The target is the FAD assembly factor SdhE from Alphaproteobacteria, and the binder is a nanobody, with each chain numbered sequentially from its first residue.

Target sequence: MADPQAGQRKRLLFQSTRRGTKESDLILGGFAQAHLAGMDSGQLGRYSALLEQNDPDLLGWVIGTRTPPADHDNDVLALLIEFKNSLS

Starting nanobody sequence: QVQLVESGGGSVQAGGSLRLSCAASGSTSSIVYMGWFRQAPGKEREGVAALFKIGGITYYADSVKGRFTVSLDNAKNTVYLQMNSLKPEDTALYYCAADVGFTPSPLSPENYDYWGQGTQVTVSA

Predicted complex (target, then binder):
């Protein structure tokens, strides 16, 4: 059936895999491939906002070496952290 | 604080093998990268190999690709450098290093926060 967020999911997958490091491909790219299809529109918006952050901050929050600001401490970040924990 | 202790250096003839070890202690959960660096007399310290702890992504200097392998025993917080097909130009003081943040340049020594004392590797012709 038609997916009205299909364009947004495609753009977010592209953004998740075009950040220029093996680390971002593993964590962000892997997460996007596993989770984007199941996200609702609110979650897609929150993920989009996370991807606008620079990698030292975003990956630092996911890895746990930096404290996320309240604006980004949300359910999607929690899913990212859970995904990262599954990789080790 | 992270403490790093290297071992396994020594002398070997060209074509030989050595395995370096680096045991990490202290705040090891904060470590993101572990790396091996080397410095020959009169030269700048250069990156040899590095490992991103999550998922085991590895990086190598072109001069060692196919000959050296970096690996991690996570349970022991110990990183290894297996050095095969050694050449006289591999002679150097080898340092273990740890970085507690994300870096796009894992072979750049300026990005590493913690350093070991170094272990000497000497490869004779």
């Amino acid at each position: 059936m038609a997916d009205p967020q299909a364009g947004q999911r495609k753009r977010l997958l592209f953004q998740s895999t075009r950040r220029g490091t093996k680390e971002s491909d593993l964590i962000l790219g892997g997460f996007a491939q596993a989770h984007l299809a199941g996200m609702d529109s609110g979650q897609l918006g929150r993920y989009s906002a996370l991807l606008e952050q620079n990698d030292p901050d975003l990956l630092g929050w996911v890895i746990g070496t930096r404290t996320p600001p309240a604006d980004h401490d949300n359910d999607v970040l929690a899913l990212l952290i859970e995904f990262k924990n599954s990789l080790s | 604080q992270v403490q790093l202790v290297e071992s396994g250096g020594g002398s070997v003839q060209a074509g030989g093998s050595l395995r370096l070890s680096c045991a990490a202690s202290g705040s090891t959960s904060s470590i993101v990268y572990m790396g091996w660096f080397r410095q020959a007399p009169g030269k700048e310290r250069e990156g040899v190999a590095a490992l991103f702890k999550i998922g085991g992504i590895t990086y190598y200097a072109d001069s060692v690709k196919g000959r050296f392998t970096v690996s991690l025993d996570n349970a022991k917080n110990t990183v290894y450098l297996q050095m095969n097909s050694l050449k006289p130009e591999d002679t150097a003081l080898y340092y273990c290093a740890a970085d507690v943040g994300f870096t796009p340049s894992p072979l750049s020594p300026e990005n590493y926060d913690y350093w070991g004392q170094g272990t000497q590797v000497t490869v004779s012709a």

Everything that follows is computed rather than measured: a model predicts each complex, and each effect comes from comparing how favorable the predicted interfaces look.

## Step 1: Pro104 to Asp

What is your best estimate: does Pro104 to Asp strengthen, weaken or preserve binding? Pro104 sits in the binder's CDR3, where it only brushes the target's Thr21.

It preserves binding, by this prediction. Asp104 makes the same light contact with Thr21, so the new charge probably finds little to act on. The incumbent keeps Pro104.

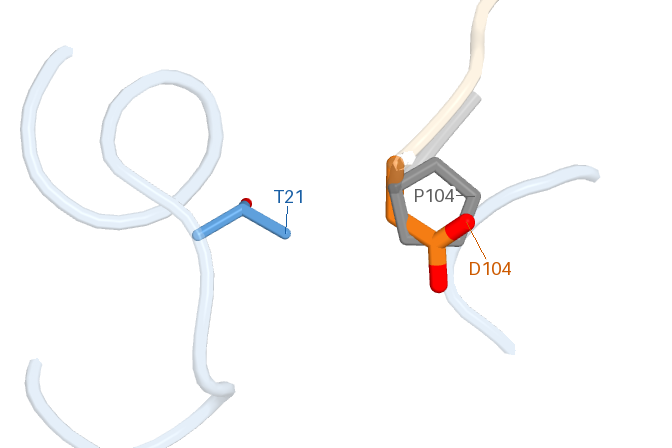
Pro104 to Asp beside the target's Thr21, with the old side chain in gray, the new one in orange and the target in blue. The close-ups each come from a single predicted structure, whose polar contacts are dashed; the text counts only contacts that most of the models share.

## Step 2: Ile57 to Ser

Following Ile57 to Ser, how does the binder compare with the incumbent? Ile57, in CDR2, packs against the target's Lys22, Glu23 and Leu26, all on one helix.

It is predicted to bind far worse. The model no longer settles on a placement it trusts, so there are no new contacts to read. A likely reason is that small, polar Ser gives up the greasy surface Ile offered. Ile57 stays.

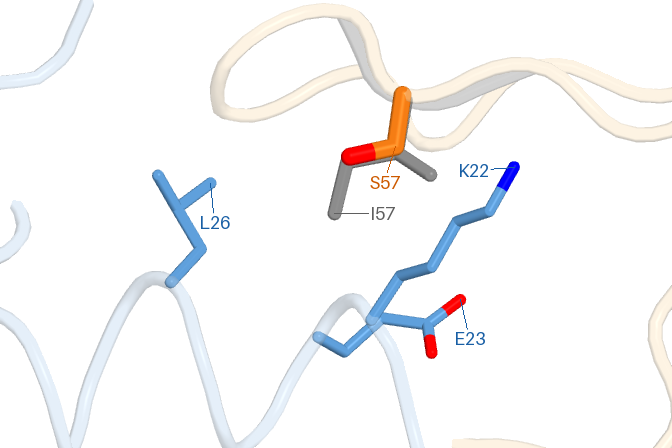
Ile57 to Ser, with the target's Lys22, Glu23 and Leu26.

## Step 3: Ile57 to Thr

Should Ile57 to Thr be considered a downgrade from the incumbent? The same Ile is replaced, with the same three target neighbors, but Thr is bulkier than Ser and keeps a methyl group.

Yes, a large downgrade, the model predicts. Again no trustworthy placement emerges. Thr's extra methyl does not rescue the position, which suggests that its polarity and smaller greasy surface still count against it. Ile57 stays once more.

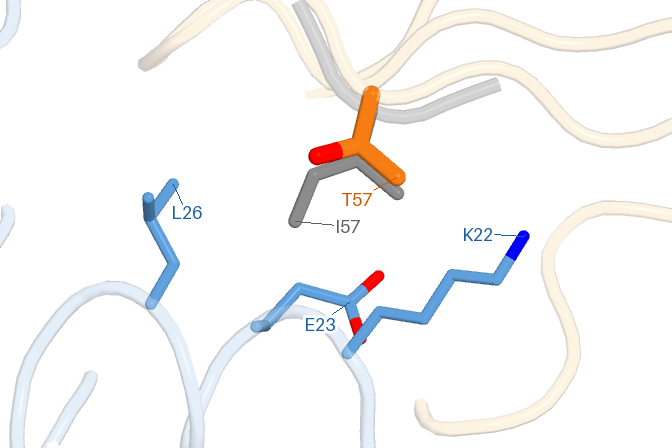
Ile57 to Thr, with the target's Lys22, Glu23 and Leu26.

## Step 4: Phe102 to Thr

If Phe102 becomes Thr, does the binder lose grip on the target? Phe102, in CDR3, packs against the target's Thr21, Glu23, Asp55, Pro56 and Leu59.

Yes, its grip is predicted to loosen. Thr102 has only glancing contacts, with Pro56, Leu59, Gly60, Ile63, Thr65 and Arg66. The inference is that a small side chain cannot replace the broad packing of an aromatic ring. Phe102 is retained.

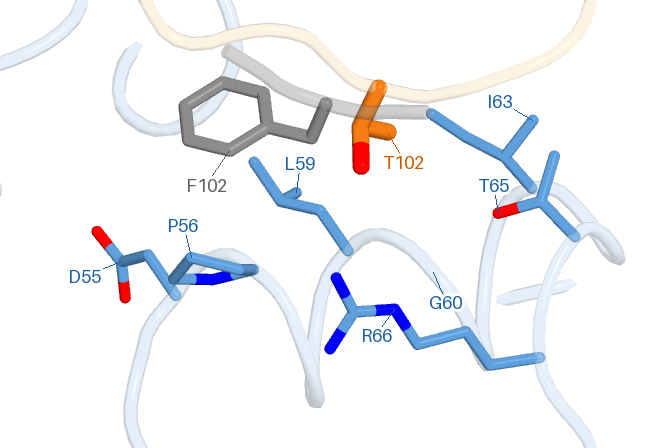
Phe102 to Thr, near the target's Asp55, Pro56, Leu59, Gly60, Ile63, Thr65 and Arg66.

## Step 5: Ile54 to Leu

How does Ile54 to Leu change the binder's engagement with the target? Ile54, in CDR2, packs against the target's Ile63, Lys84 and Leu87.

It weakens engagement, by prediction. Leu54 still packs on Lys84 and Leu87 and gains Ile27 and Ser88, but loses Ile63. Both side chains are greasy and equal in size, so the difference probably lies in shape. The incumbent keeps Ile54.

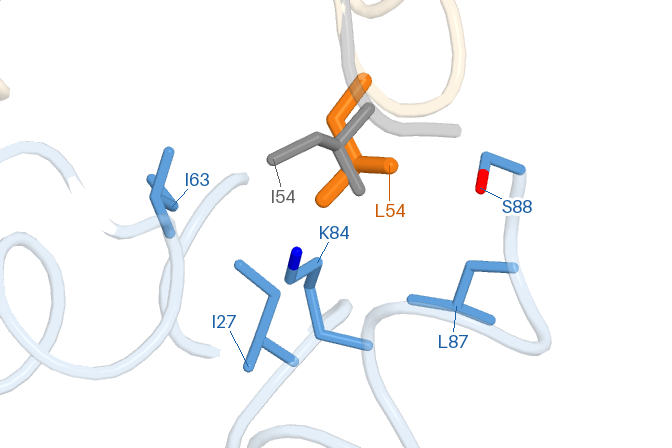
Ile54 to Leu, among the target's Ile27, Ile63, Lys84, Leu87 and Ser88.

## Step 6: Phe102 to Ile

Does Phe102 to Ile strengthen, weaken or preserve binding? This replacement keeps a greasy side chain but removes the ring that meets the target's Thr21, Glu23, Asp55, Pro56 and Leu59.

It weakens binding, by this estimate from the model. Ile102 packs on Leu59 and Ile63 only. Greasiness alone appears insufficient here; the ring's larger surface likely matters too. Phe102 remains.

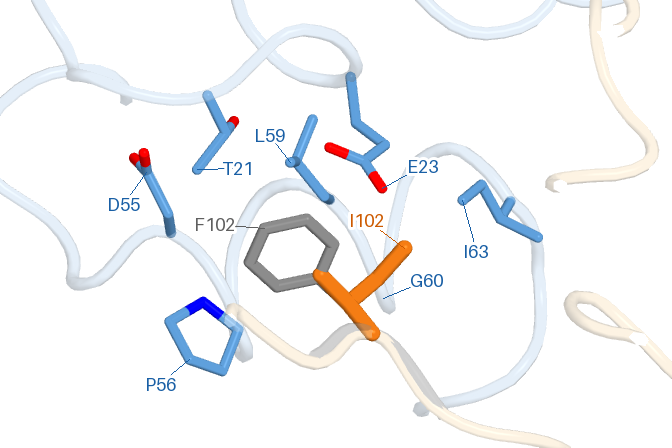
Phe102 to Ile, with the target's Thr21, Glu23, Asp55, Pro56, Leu59, Gly60 and Ile63.

## Step 7: Asp99 to Leu

Following Asp99 to Leu, how does the binder compare with the incumbent? Asp99 lies in CDR3 but has no steady contact with the target.

It is predicted to bind better, and Leu99 is carried forward. Yet Leu99 has no steady target contact either, so the contacts do not explain the gain. An indirect effect within the binder is possible, but nothing here shows one.

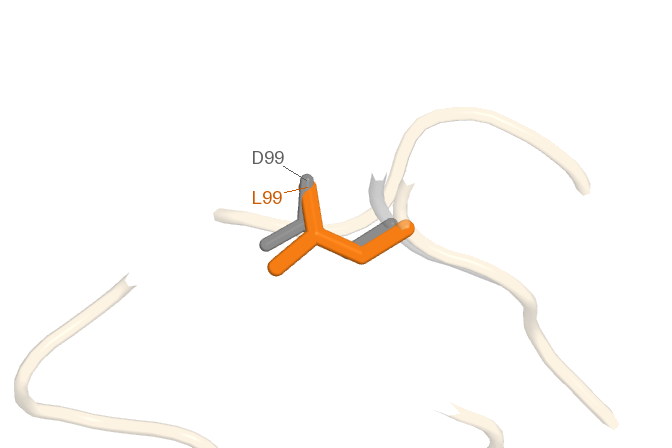
Asp99 to Leu in CDR3, with no target residue close enough to be drawn.

## Step 8: Phe102 to Lys

Is Phe102 to Lys a downgrade from the incumbent, which now carries Leu99? Phe102 still packs against the target's Thr21, Glu23, Asp55, Pro56 and Leu59. Two of those are acidic, so might a positive charge be welcome?

It is a downgrade, and a large one, in the model's view. No reliable placement is found. Whatever Glu23 and Asp55 might offer a Lys, it apparently does not repay the loss of the aromatic surface. Phe102 holds its place.

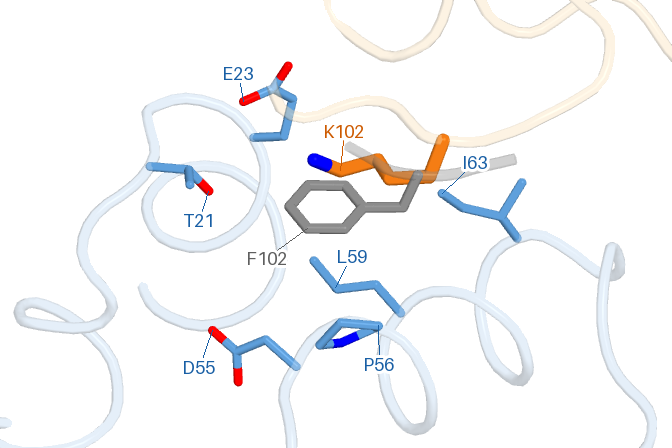
Phe102 to Lys, with the target's Thr21, Glu23, Asp55, Pro56, Leu59 and Ile63.

## Step 9: Gly101 to Glu

If Gly101 becomes Glu, does the binder lose grip on the target? Gly101, next to Phe102 in CDR3, has no side chain and just grazes the target's Thr65.

No, its grip is predicted to tighten. Glu101 forms a salt bridge with the target's Arg66, and this pairing of opposite charges is the likely source of the gain. Glu101 joins Leu99 in the incumbent.

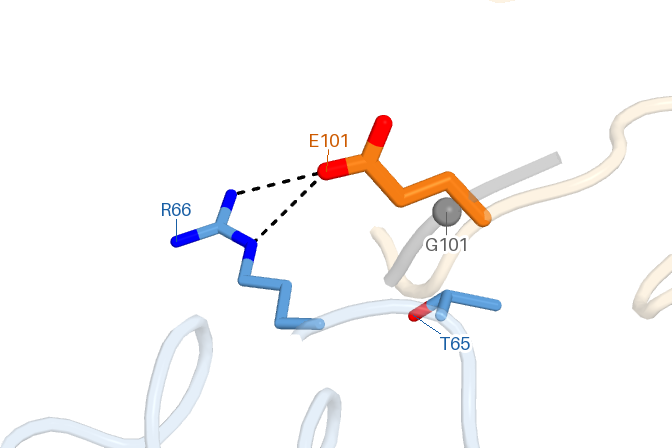
Gly101 to Glu, near the target's Thr65 and Arg66.

## Step 10: Gly55 to Val

How does Gly55 to Val change the binder's engagement with the target? Gly55, in CDR2, lightly touches the target's Leu26 and Leu87.

It weakens engagement, the model predicts. Val55 does pack on both leucines, but neighboring Ile54 of the binder loses its packing on Leu87. Perhaps the added bulk displaces a contact that was already good. Gly55 stays.

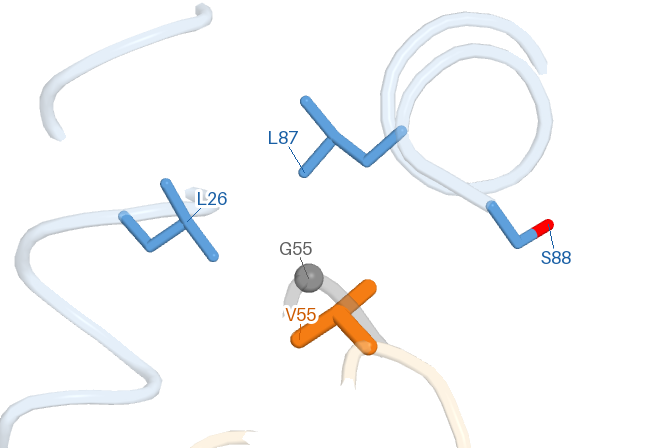
Gly55 to Val, with the target's Leu26, Leu87 and Ser88.

## Step 11: Val32 to Leu

What is your estimate for Val32 to Leu: stronger, weaker or the same? Val32, in CDR1, makes light contact with the target's Ile63 and Thr65.

Much weaker, by prediction. Oddly, Leu32 packs more fully on those same two residues, so the listed contacts do not explain the loss. It is a useful warning that more contact at one position need not mean a better interface. Val32 remains.

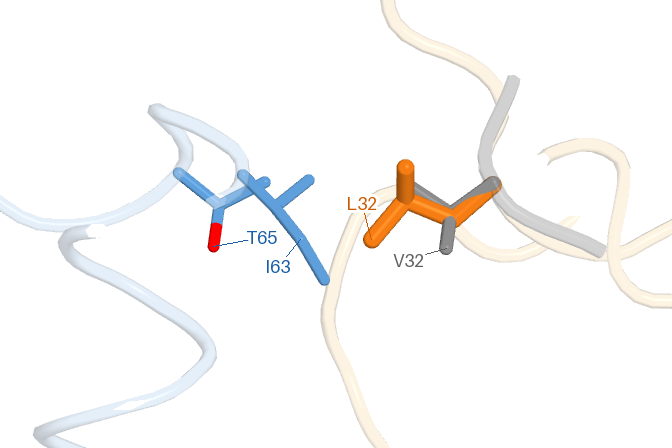
Val32 to Leu, with the target's Ile63 and Thr65.

## Step 12: Tyr33 to Phe

Following Tyr33 to Phe, how does the binder compare with the incumbent? Tyr33, in CDR1, both packs on the target's Glu23 and hydrogen-bonds to it. Phe keeps the ring and removes only the hydroxyl.

It is predicted to bind far worse. Phe33 still packs on Glu23, but the hydrogen bond is gone. Elsewhere in the binder, Tyr59 loses its packing on Lys22, and Phe102 its packing on Asp55 and Pro56. The lost hydrogen bond is the likeliest root of the trouble. Tyr33 is kept.

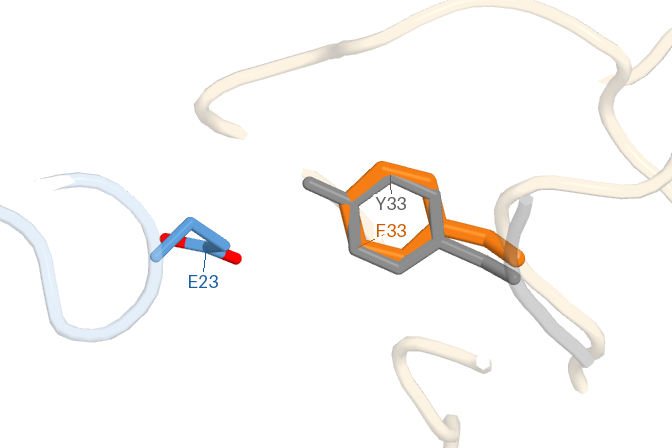
Tyr33 to Phe, facing the target's Glu23.

## Step 13: Phe52 to Tyr

Is Phe52 to Tyr a downgrade from the incumbent? This is the reverse exchange, adding a hydroxyl in CDR2. Phe52 packs on the target's Glu23, Ile27 and Ile63.

Yes, a large downgrade, as modelled. No dependable placement results. A plausible reason is that the polar hydroxyl is unwelcome near the two greasy isoleucines. Phe52 stays.

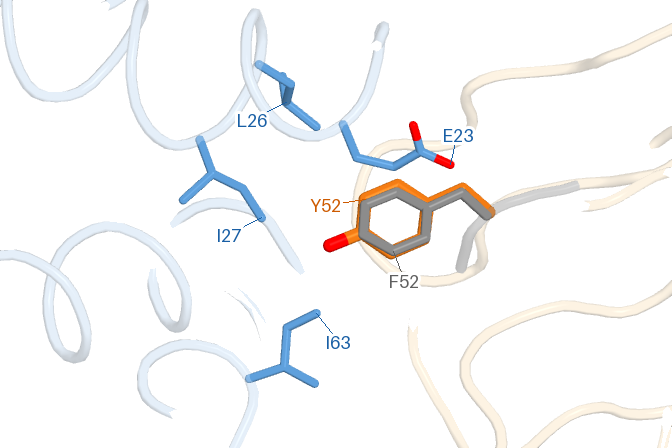
Phe52 to Tyr, the variant laid onto the earlier design's pose, with the target's Glu23, Leu26, Ile27 and Ile63.

## Step 14: Ile54 to Thr

If Ile54 becomes Thr, does the binder lose grip on the target? Ile54 packs on the target's Ile63, Lys84 and Leu87.

Yes, its grip is expected to loosen. Thr54 keeps Lys84 and Leu87 but loses Ile63, as Leu54 did. Thr is also more polar, which probably suits this greasy patch less well. Ile54 stays.

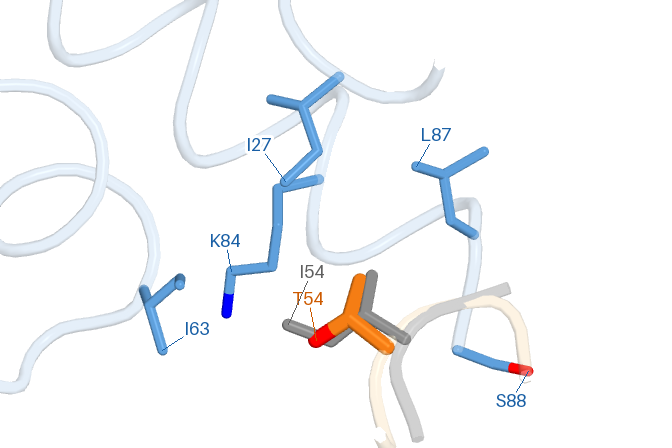
Ile54 to Thr, among the target's Ile27, Ile63, Lys84, Leu87 and Ser88.

## Step 15: Tyr33 to Gly

How does Tyr33 to Gly change the binder's engagement with the target? Here the whole side chain goes, and with it both the packing and the hydrogen bond to the target's Glu23.

It weakens engagement greatly, by prediction, and the model finds no placement it can stand behind. With neither ring nor hydroxyl, Gly has nothing to offer Glu23. Tyr33 is retained.

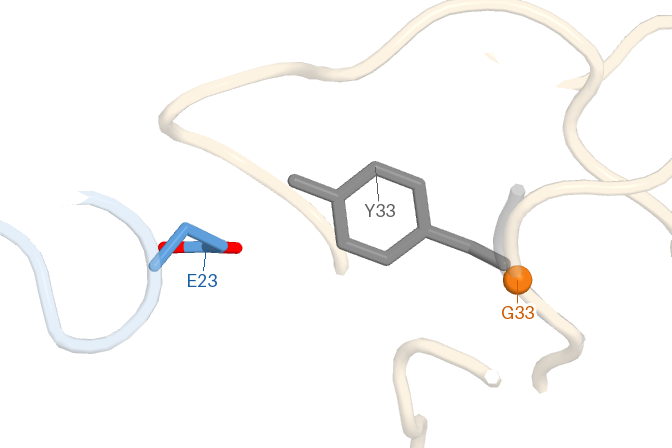
Tyr33 to Gly, the variant laid onto the earlier design's pose, with the target's Glu23.

## Step 16: Pro106 to Ile

Does Pro106 to Ile strengthen, weaken or preserve binding? Pro106, in CDR3, makes slight contact with the target's Glu23.

It weakens binding, the model estimates. Ile106 touches Glu23 just as slightly, so the contacts leave the loss unexplained. Pro106 stays.

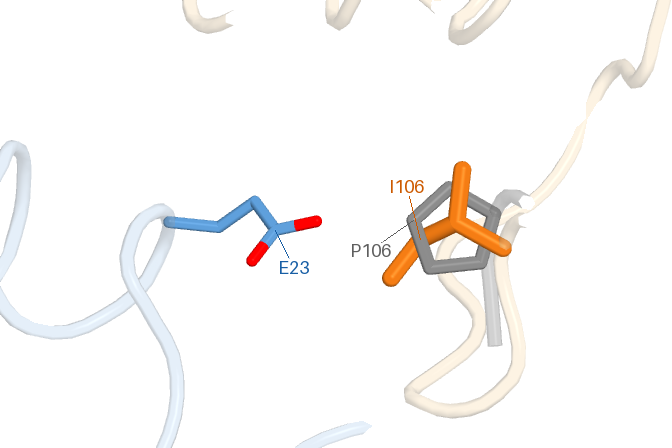
Pro106 to Ile, near the target's Glu23.

## Step 17: Ile57 to Leu

Following Ile57 to Leu, how does the binder compare with the incumbent? Ile57 packs on the target's Lys22, Glu23 and Leu26, and Leu is just as large and greasy.

It is predicted to bind better, and Leu57 is carried forward. It packs on the same three residues, so the contacts do not show where the gain arises; a subtly better fit is only a guess.

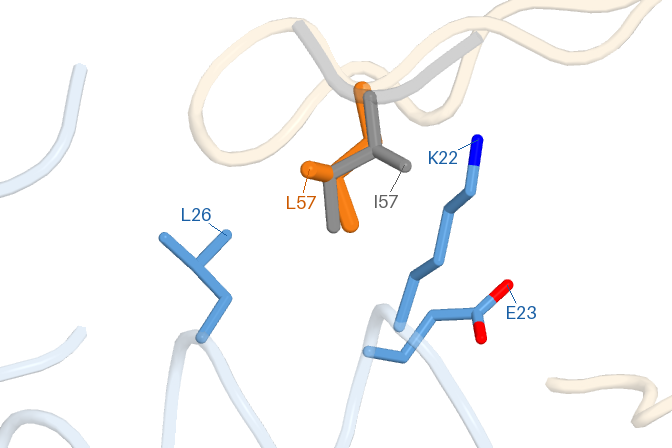
Ile57 to Leu, with the target's Lys22, Glu23 and Leu26.

## What this target wants from a binder

The overall best design is the last incumbent, combining Asp99 to Leu, Gly101 to Glu and Ile57 to Leu. It is predicted to be far better than the start.

Final nanobody sequence: QVQLVESGGGSVQAGGSLRLSCAASGSTSSIVYMGWFRQAPGKEREGVAALFKIGGLTYYADSVKGRFTVSLDNAKNTVYLQMNSLKPEDTALYYCAALVEFTPSPLSPENYDYWGQGTQVTVSA

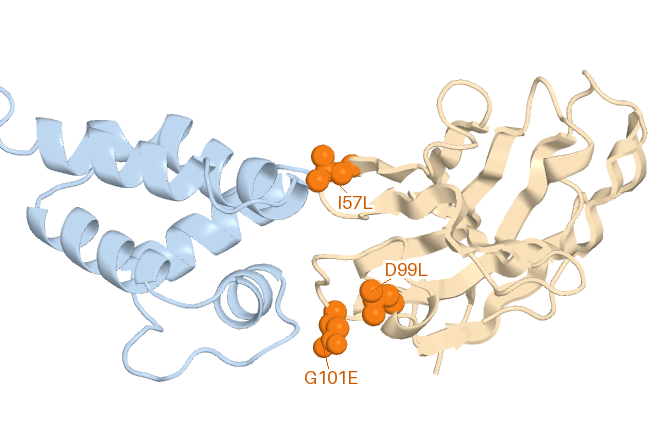
The whole final complex, target in pale blue and nanobody in pale orange, with the replaced side chains as orange spheres.

The predictions favor a greasy core with a few well-placed polar contacts. At binder position 57, a large greasy side chain suits the target's Lys22, Glu23 and Leu26: Leu does best, Ile next, while Ser and Thr fail. Position 54 favors Ile, facing the target's Ile63, Lys84 and Leu87; even Leu is worse. Position 52 wants Phe, without a hydroxyl. Position 102 also wants Phe, since Thr, Ile and Lys all lose ground near the target's Pro56 and Leu59.

Polar groups pay where they have a partner. Tyr33 needs both its ring and its hydroxyl for the target's Glu23, and an acid at 101 can pair with Arg66. Tyr59, never varied, also packs on and hydrogen-bonds to Glu23.

What to avoid is extra bulk at positions 32 and 55, and Ile in place of Pro106. Position 104 tolerates Asp. Leu99 helps for reasons the contacts do not reveal, so it is a result to note rather than a rule to apply.